# Mutating a minibinder against an Iodidimonas GST domain protein

The target is the GST C-terminal domain-containing protein from Iodidimonas nitroreducens.

Target sequence: MVIVESHDIIRYLDDHFPGPKLMPASHDEAARIRPWMELGDALQMSIKSLTYDRLFRDKFPPTEEKCAFYAAHQRNPDLVAFYRRFLDGFDPEDLKHYDEAVADFLARTNDQLGKTAWLAGDAITLADFSAVVNVHRATKLGHDLAAYPATLAWYETIEARPSFHQAITSYVP

Starting binder: MLEHIIKSIEFILDRPLTEKQKELVAEEAKKALEDGYIFEDYYDIFKFALKVVYAIRPELKKDDEENN

Structure prediction before any mutation:
Amino acid sequence: MVIVESHDIIRYLDDHFPGPKLMPASHDEAARIRPWMELGDALQMSIKSLTYDRLFRDKFPPTEEKCAFYAAHQRNPDLVAFYRRFLDGFDPEDLKHYDEAVADFLARTNDQLGKTAWLAGDAITLADFSAVVNVHRATKLGHDLAAYPATLAWYETIEARPSFHQAITSYVP
Amino acid sequence: MLEHIIKSIEFILDRPLTEKQKELVAEEAKKALEDGYIFEDYYDIFKFALKVVYAIRPELKKDDEENN
Repeated sequence: MVIVESHDIIRYLDDHFPGPKLMPASHDEAARIRPWMELGDALQMSIKSLTYDRLFRDKFPPTEEKCAFYAAHQRNPDLVAFYRRFLDGFDPEDLKHYDEAVADFLARTNDQLGKTAWLAGDAITLADFSAVVNVHRATKLGHDLAAYPATLAWYETIEARPSFHQAITSYVP
Repeated sequence: MLEHIIKSIEFILDRPLTEKQKELVAEEAKKALEDGYIFEDYYDIFKFALKVVYAIRPELKKDDEENN
């Protein structure tokens, strides 16, 4: 769970980011986009927990020292608790529920993409960008997109954009 | 890290940011680090970029007046 998503970012940027919008918002367009943004955000703890358990344990091994550092300096108690769980080992039943949440998310994208070209309708929107990073990570966590053929086709379309590599696949810590 | 945040935002917006916009992103990234945001890899960076883009689109925020 990422709790740093604060209204402070909104206030600063609303005042200082003039210019053309990604797409013009209508009430109907916004109503189609927002649920996908909310679903993507709600999935974040599931994705992060599975990522740390399956992908990061070797690269970023948890230590008591790091947990103590976060306990002393981190303002967000959920992040402190998250690192404690990473050090202690995630509950296997929680991991199962996280995988089920990821599969449910993929199924929801697949159902919608069987009806529309993009998640919020006829054009790519923030709904698609919110979902694609979760879908990309889901494939790294062992979810096979062949089971979700509409999602797979949509994902391949976004992956083929030259800027996808610059944004998602080129960053290595 | 900042460079990749900017590239992610430019990917989502499909256009370059101005230097002033890059400065605002840098300030928000610094604040996020101070508040405990963790940029471990591209996932964290891209999620942060989404927050920035969502914040500049107030029409996309949930309208809760009828639910309250």

All structures and binding effects described here are computed, and none has been tested by experiment.

## The second helix and the loops

The first mutant is E28R/R57K. Binder E28 rests on target I9 and L13, while binder R57 touches target M23 and hydrogen-bonds to its backbone. The predicted binding likely equals that of the starting design, which is kept. The binder shifts, R28 finds no steady partner, and K57 meets M23 without the hydrogen bond, suggesting that the lost contacts are dispensable.

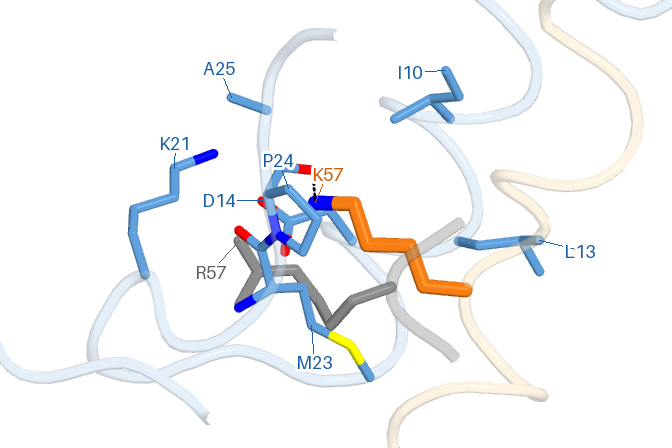
R57K near target M23 and P24, with the old side chain gray, the new one orange and target residues blue. Only one of the repeated predictions is pictured each time, with dashes for its possible hydrogen bonds; the text counts only contacts that most of the models share.

E40M replaces a loop glutamate that lies against target Y52. Set against the starting design, its predicted binding is superior, and it becomes the best design so far. M40 only grazes Y52, so the contacts do not explain the gain, although an uncharged side chain may suit these aromatic surroundings better.

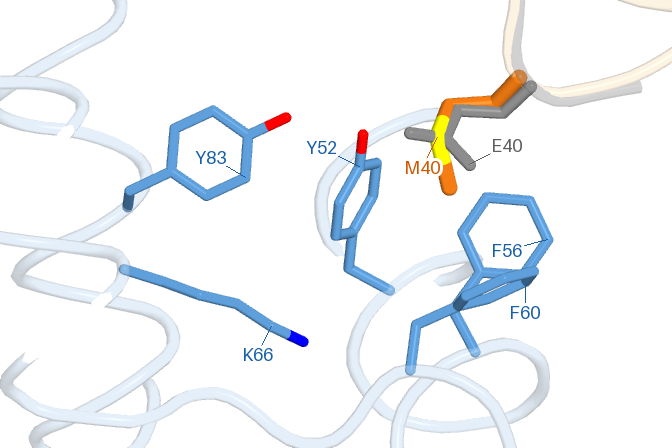
E40M with target Y52, F56 and F60.

R57Y changes an arginine that now only brushes target D14, K21 and L22. The mutation is predicted to have essentially no effect and is not kept. Y57 reaches target F17, but binder L24 loses target L13, perhaps an even trade.

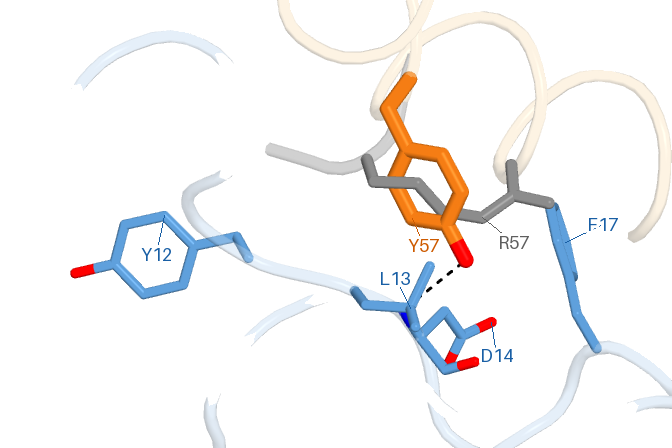
R57Y near target L13 and F17, with the old binder laid onto the new pose.

In R15D/K20W, binder R15 starts out skimming the target's P18 to P20 loop, and binder K20 has no steady partner. With these mutations, recognition of the target is expected to deteriorate. D15 meets target P18 and W20 meets target H16, but the binder moves. Either the charge reversal or the bulky new ring could be responsible.

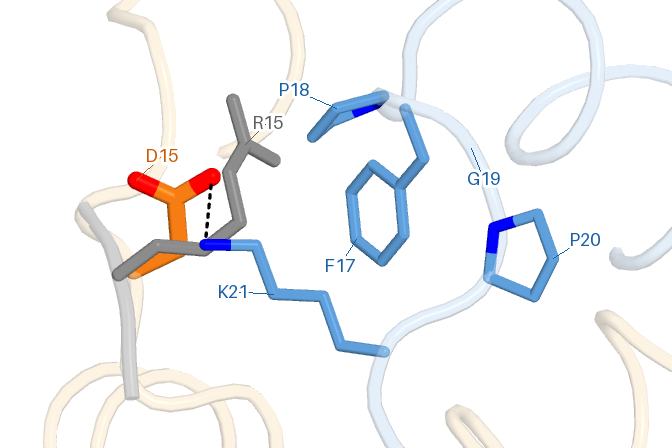
R15D beside target P18, G19 and P20.

## The hydrophobic patch and its surroundings

F46W/E59M alters binder F46, which sits on target V133 and I168 from the third helix, and binder E59, which touches target A25. In the model, the pair leaves the binder no better or worse at binding, and it is set aside. W46 adds target F129, V132 and A167 and hydrogen-bonds to the F129 backbone. M59 loses A25, and contacts lost elsewhere as the binder shifts may also offset the gains.

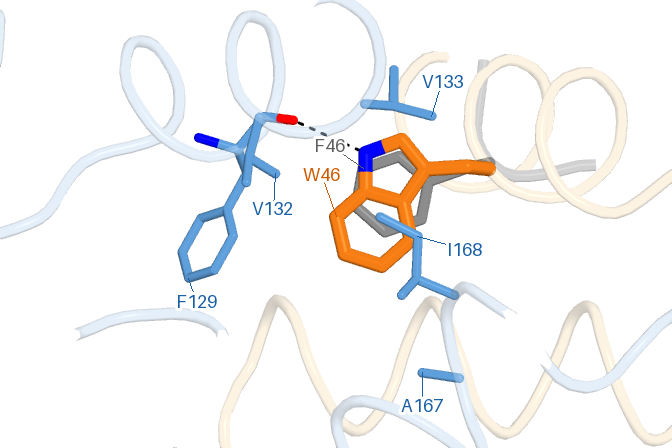
F46W among target F129, V132, V133, A167 and I168.

F11L/E59N changes the same loop glutamate along with binder F11, in the first helix, whose ring contacts target F129, I158, R161, S163, F164 and A167. Relative to the best design so far, this mutant is impaired in predicted binding. L11 keeps only F129, S163 and A167, and N59 has no steady partner. Leucine probably underfills the site, though the two mutations cannot be separated.

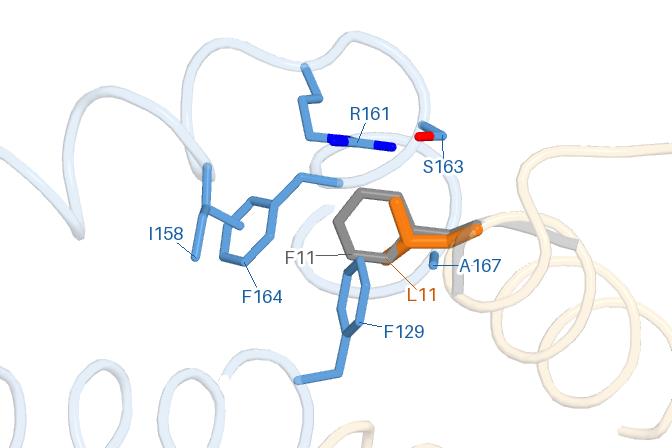
F11L with target F129, I158, F164 and A167.

R15K/K61E involves two lightly engaged loop residues, binder R15 near target P18 to P20 and binder K61 near target H7 and R34. Its modeled binding is likely worse than that of the best design so far. Neither new residue holds a contact, and the shifted binder loses its second-helix packing on target I9, Y12 and L13, which may account for the decline.

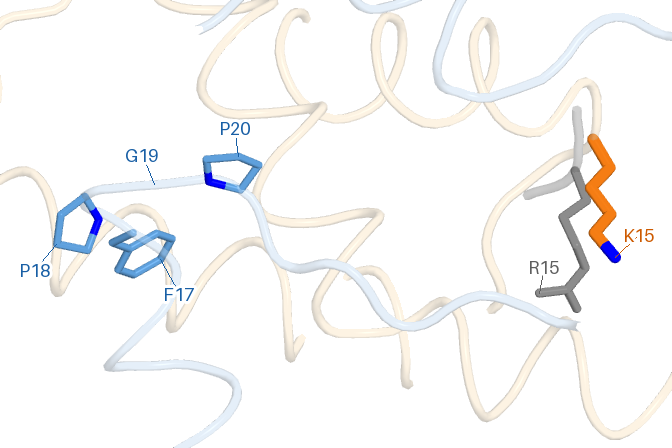
R15K beside target F17, P18, G19 and P20.

E28P replaces the second-helix glutamate resting on target I9. Compared with the best design so far, its computed binding is inferior. P28 touches target L13 and F17, but the binder moves and its L24 leaves target Y12 and L13. Proline lacks the backbone NH that a helix needs and may distort this one.

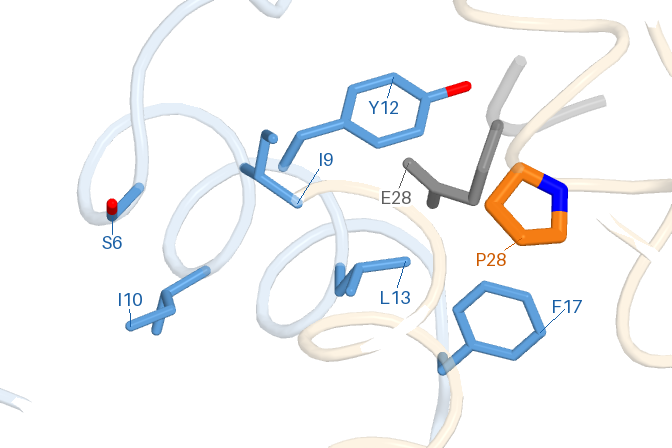
E28P near target I9, L13 and F17.

I56A shortens a third-helix residue lying against target L13, D14 and F17. The predicted effect is negligible, and the mutation is not adopted. A56 scarcely reaches target I10 and D14, so the isoleucine's packing apparently contributes little.

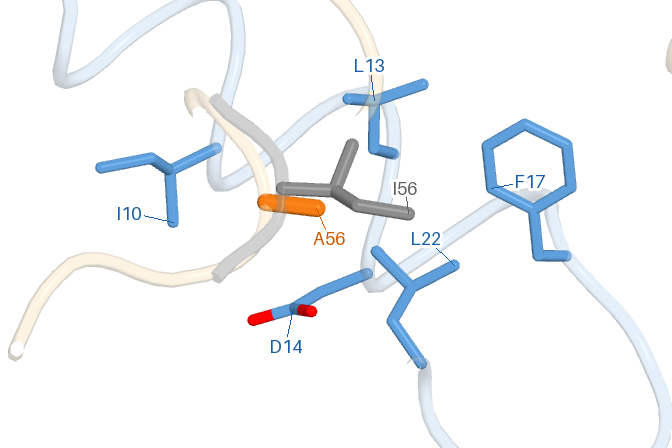
I56A with target I10, L13, D14 and F17.

M1F/K31M changes binder M1, which has no steady contact, and binder K31, which grazes target I3 and S6. Recognition of the target is expected to weaken. F1 just reaches target Y171 and M31 holds no contact, small differences that offer no clear explanation.

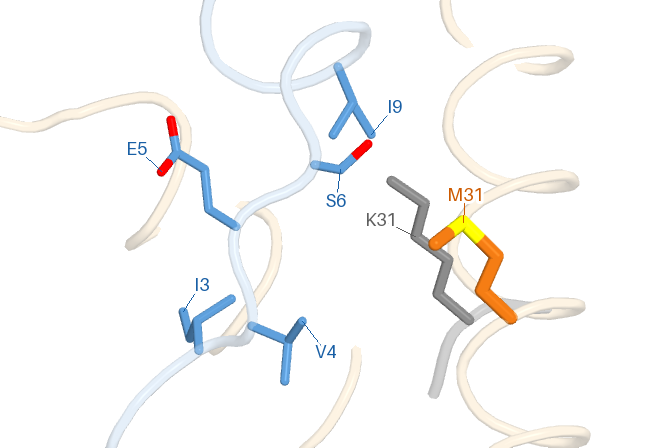
K31M near target I3 and S6.

## The third helix

Y42Q/F46L removes two aromatic rings, binder Y42 from target Y171 and binder F46 from target V133 and I168. In the model, this appears to leave the binder worse at binding. Q42 touches target A167 and I168 and hydrogen-bonds to the A167 backbone, while L46 retains both partners. The smaller side chains may cover this largely nonpolar surface less well.

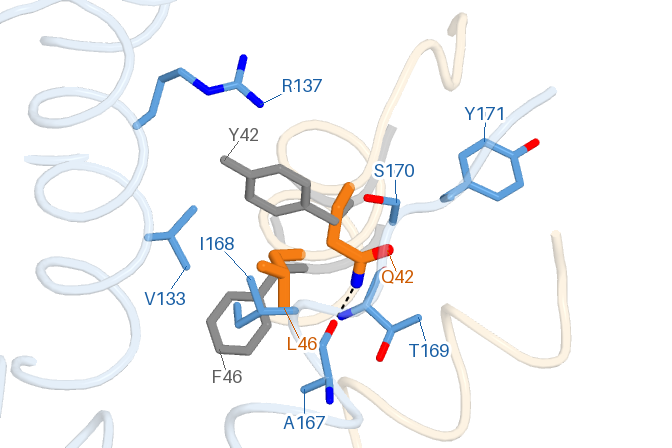
Y42Q/F46L with target V133, A167, I168 and Y171.

F46Y/K47N again changes the ring on target V133 and I168, together with binder K47, which forms a salt bridge with target D41. Carrying both, the binder is improved in predicted binding and becomes the best design so far. Y46 keeps its partners, adds target F129 and hydrogen-bonds to that residue's backbone. N47 gives up the bridge and only brushes target Q44 and V133. A ring with a hydrogen-bond donor plausibly helps, but W46 made such a bond without a net gain, and neither mutation appears alone.

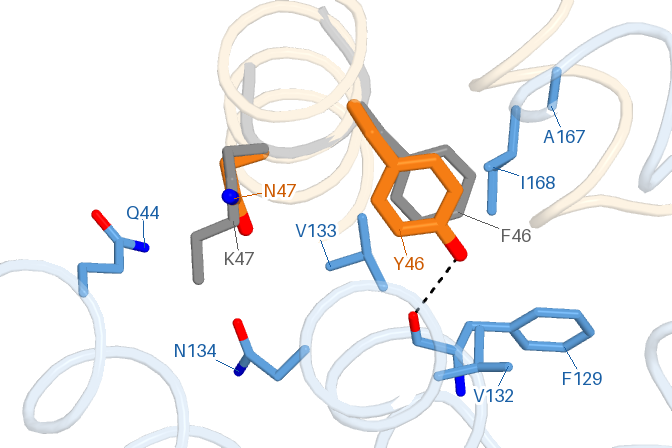
F46Y/K47N with target Q44, F129, V133 and I168.

F11I/Y43D changes binder F11, nestled among target F129, I158, S163, F164 and A167, and binder Y43, which lies on target I47, V133, N134 and R137 and hydrogen-bonds to N134. Predicted binding is far worse than for the best design so far. The model cannot place this mutant reliably, so its contacts are unknown. Losing both rings, or putting a charge beside nonpolar residues, may be the cause.

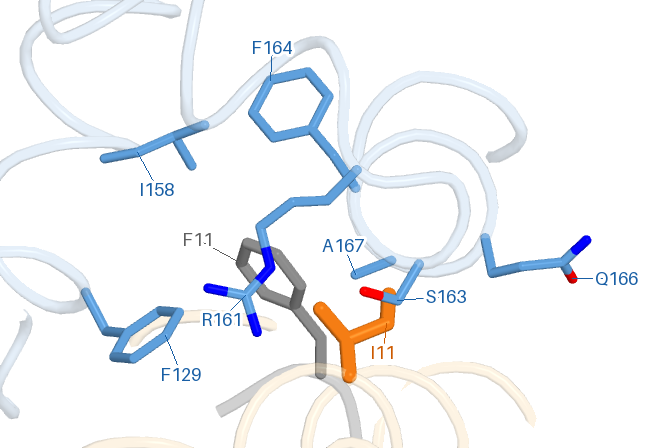
F11I near target F129, F164 and A167, with the mutant laid onto the earlier design's pose.

Y43N changes that tyrosine alone, with its packing and its bond to target N134. Set against the best design so far, the mutant is about equal in predicted binding and is not kept. N43 merely skims target V133 and R137, but the binder resettles, gaining hydrogen bonds to the backbone of target A167 and R75 that may compensate. Losing this ring is therefore unlikely by itself to explain the F11I/Y43D result.

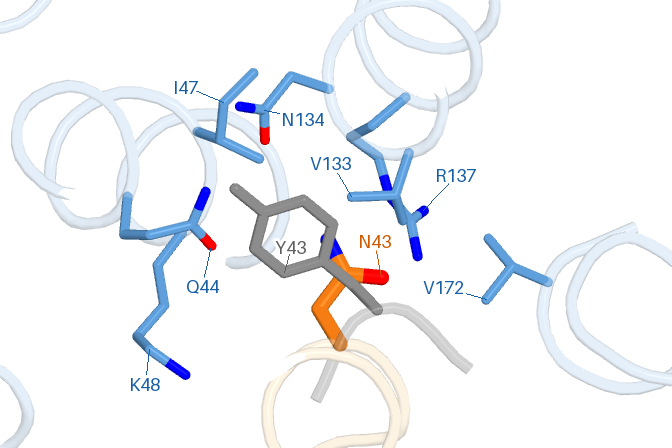
Y43N with target I47, V133, N134 and R137.

## The surface around target L126 and F129

L50F/Y54I changes third-helix residues one turn apart, binder L50 on target F129 and S130 and binder Y54 on target M37. The prediction is favorable, making this the best design so far. The binder shifts, F50 extends its contacts to target M37 and L126, and I54 stays on M37. The larger ring may fill this hydrophobic surface better, perhaps with room made by its smaller neighbor.

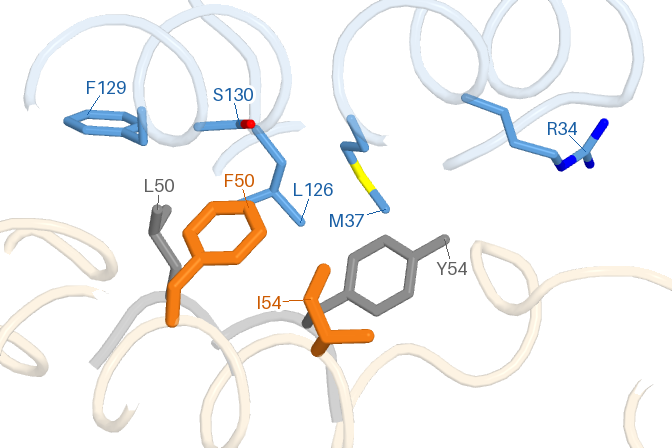
L50F/Y54I with target M37, L126, F129 and S130.

I12Y enlarges a first-helix residue that touches target F129. With this mutation, recognition of the target is expected to deteriorate. Y12 adds target L126 and S130, but the binder moves, its F11 leaving target R161 and its M40 leaving target Y52 and F56. The tyrosine may crowd the surface that binder F50 already occupies.

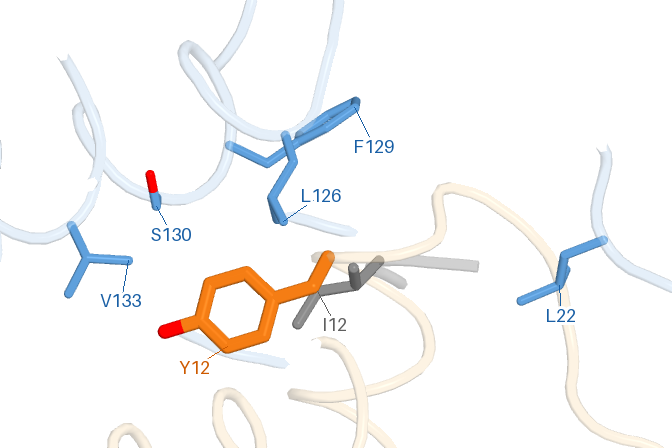
I12Y with target L126, F129 and S130.

I12Y/E65A pairs the same replacement at target F129 with a change to binder E65, a tail residue without steady contacts. In the model, the binder appears far worse at binding than the best design so far. Y12 now also reaches target V133, while the shifted binder's Y42 loses it. Crowding again seems plausible, but A65 has no steady partner, leaving the larger decline unexplained.

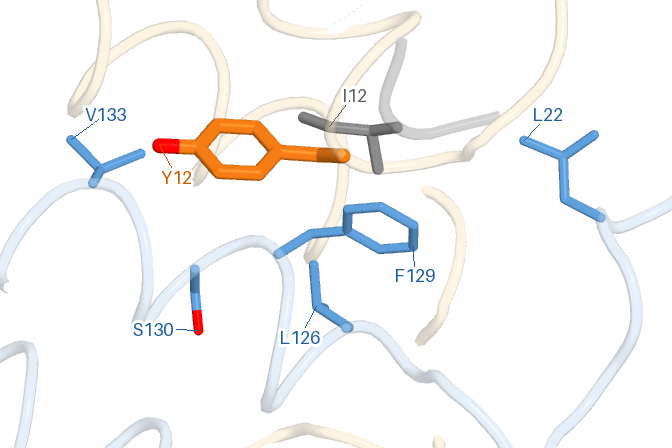
I12Y near target L126, F129 and V133.

## What the target asks of a binder

The best design overall carries E40M/F46Y/K47N/L50F/Y54I. Its interface is modeled with confidence, and its predicted binding is far better than the starting design's.

Final binder: MLEHIIKSIEFILDRPLTEKQKELVAEEAKKALEDGYIFMDYYDIYNFAFKVVIAIRPELKKDDEENN

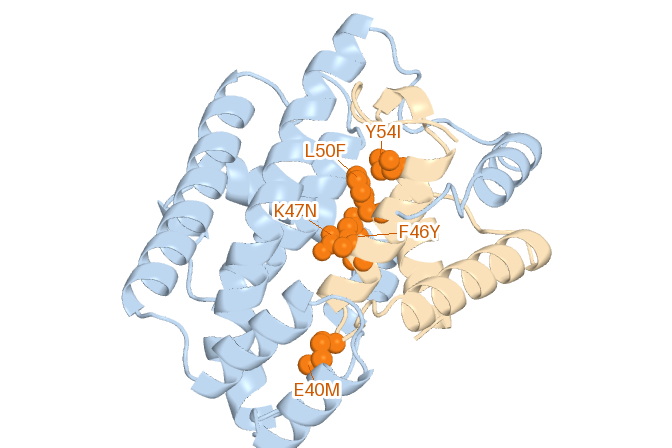
The final complex, with the target pale blue, the binder pale orange and the mutated side chains as orange spheres.

The predictions favor aromatic side chains over the target's hydrophobic patch: binder F11 between target F129, F164 and A167, Y46 on target V133 and I168 with a hydrogen bond to the F129 backbone, and F50, paired with I54, toward target M37 and L126. Binder Y42 extends this surface to target Y171 and hydrogen-bonds to target H136 and R137. These preferences rest on double mutants and modeled contacts, so individual contributions remain uncertain.

Single mutants favor methionine over glutamate at binder position 40, beside target Y52, F56 and F60, and isoleucine over tyrosine at position 12. Binder positions 43, 56 and 57 tolerate some change.

The predictions argue against shrinking the rings at binder positions 11, 42 and 46, placing proline at 28, or adding bulk at 12. Both mutants replacing binder R15 also fare worse. Extra contacts appear useful only when the rest of the interface stays well seated.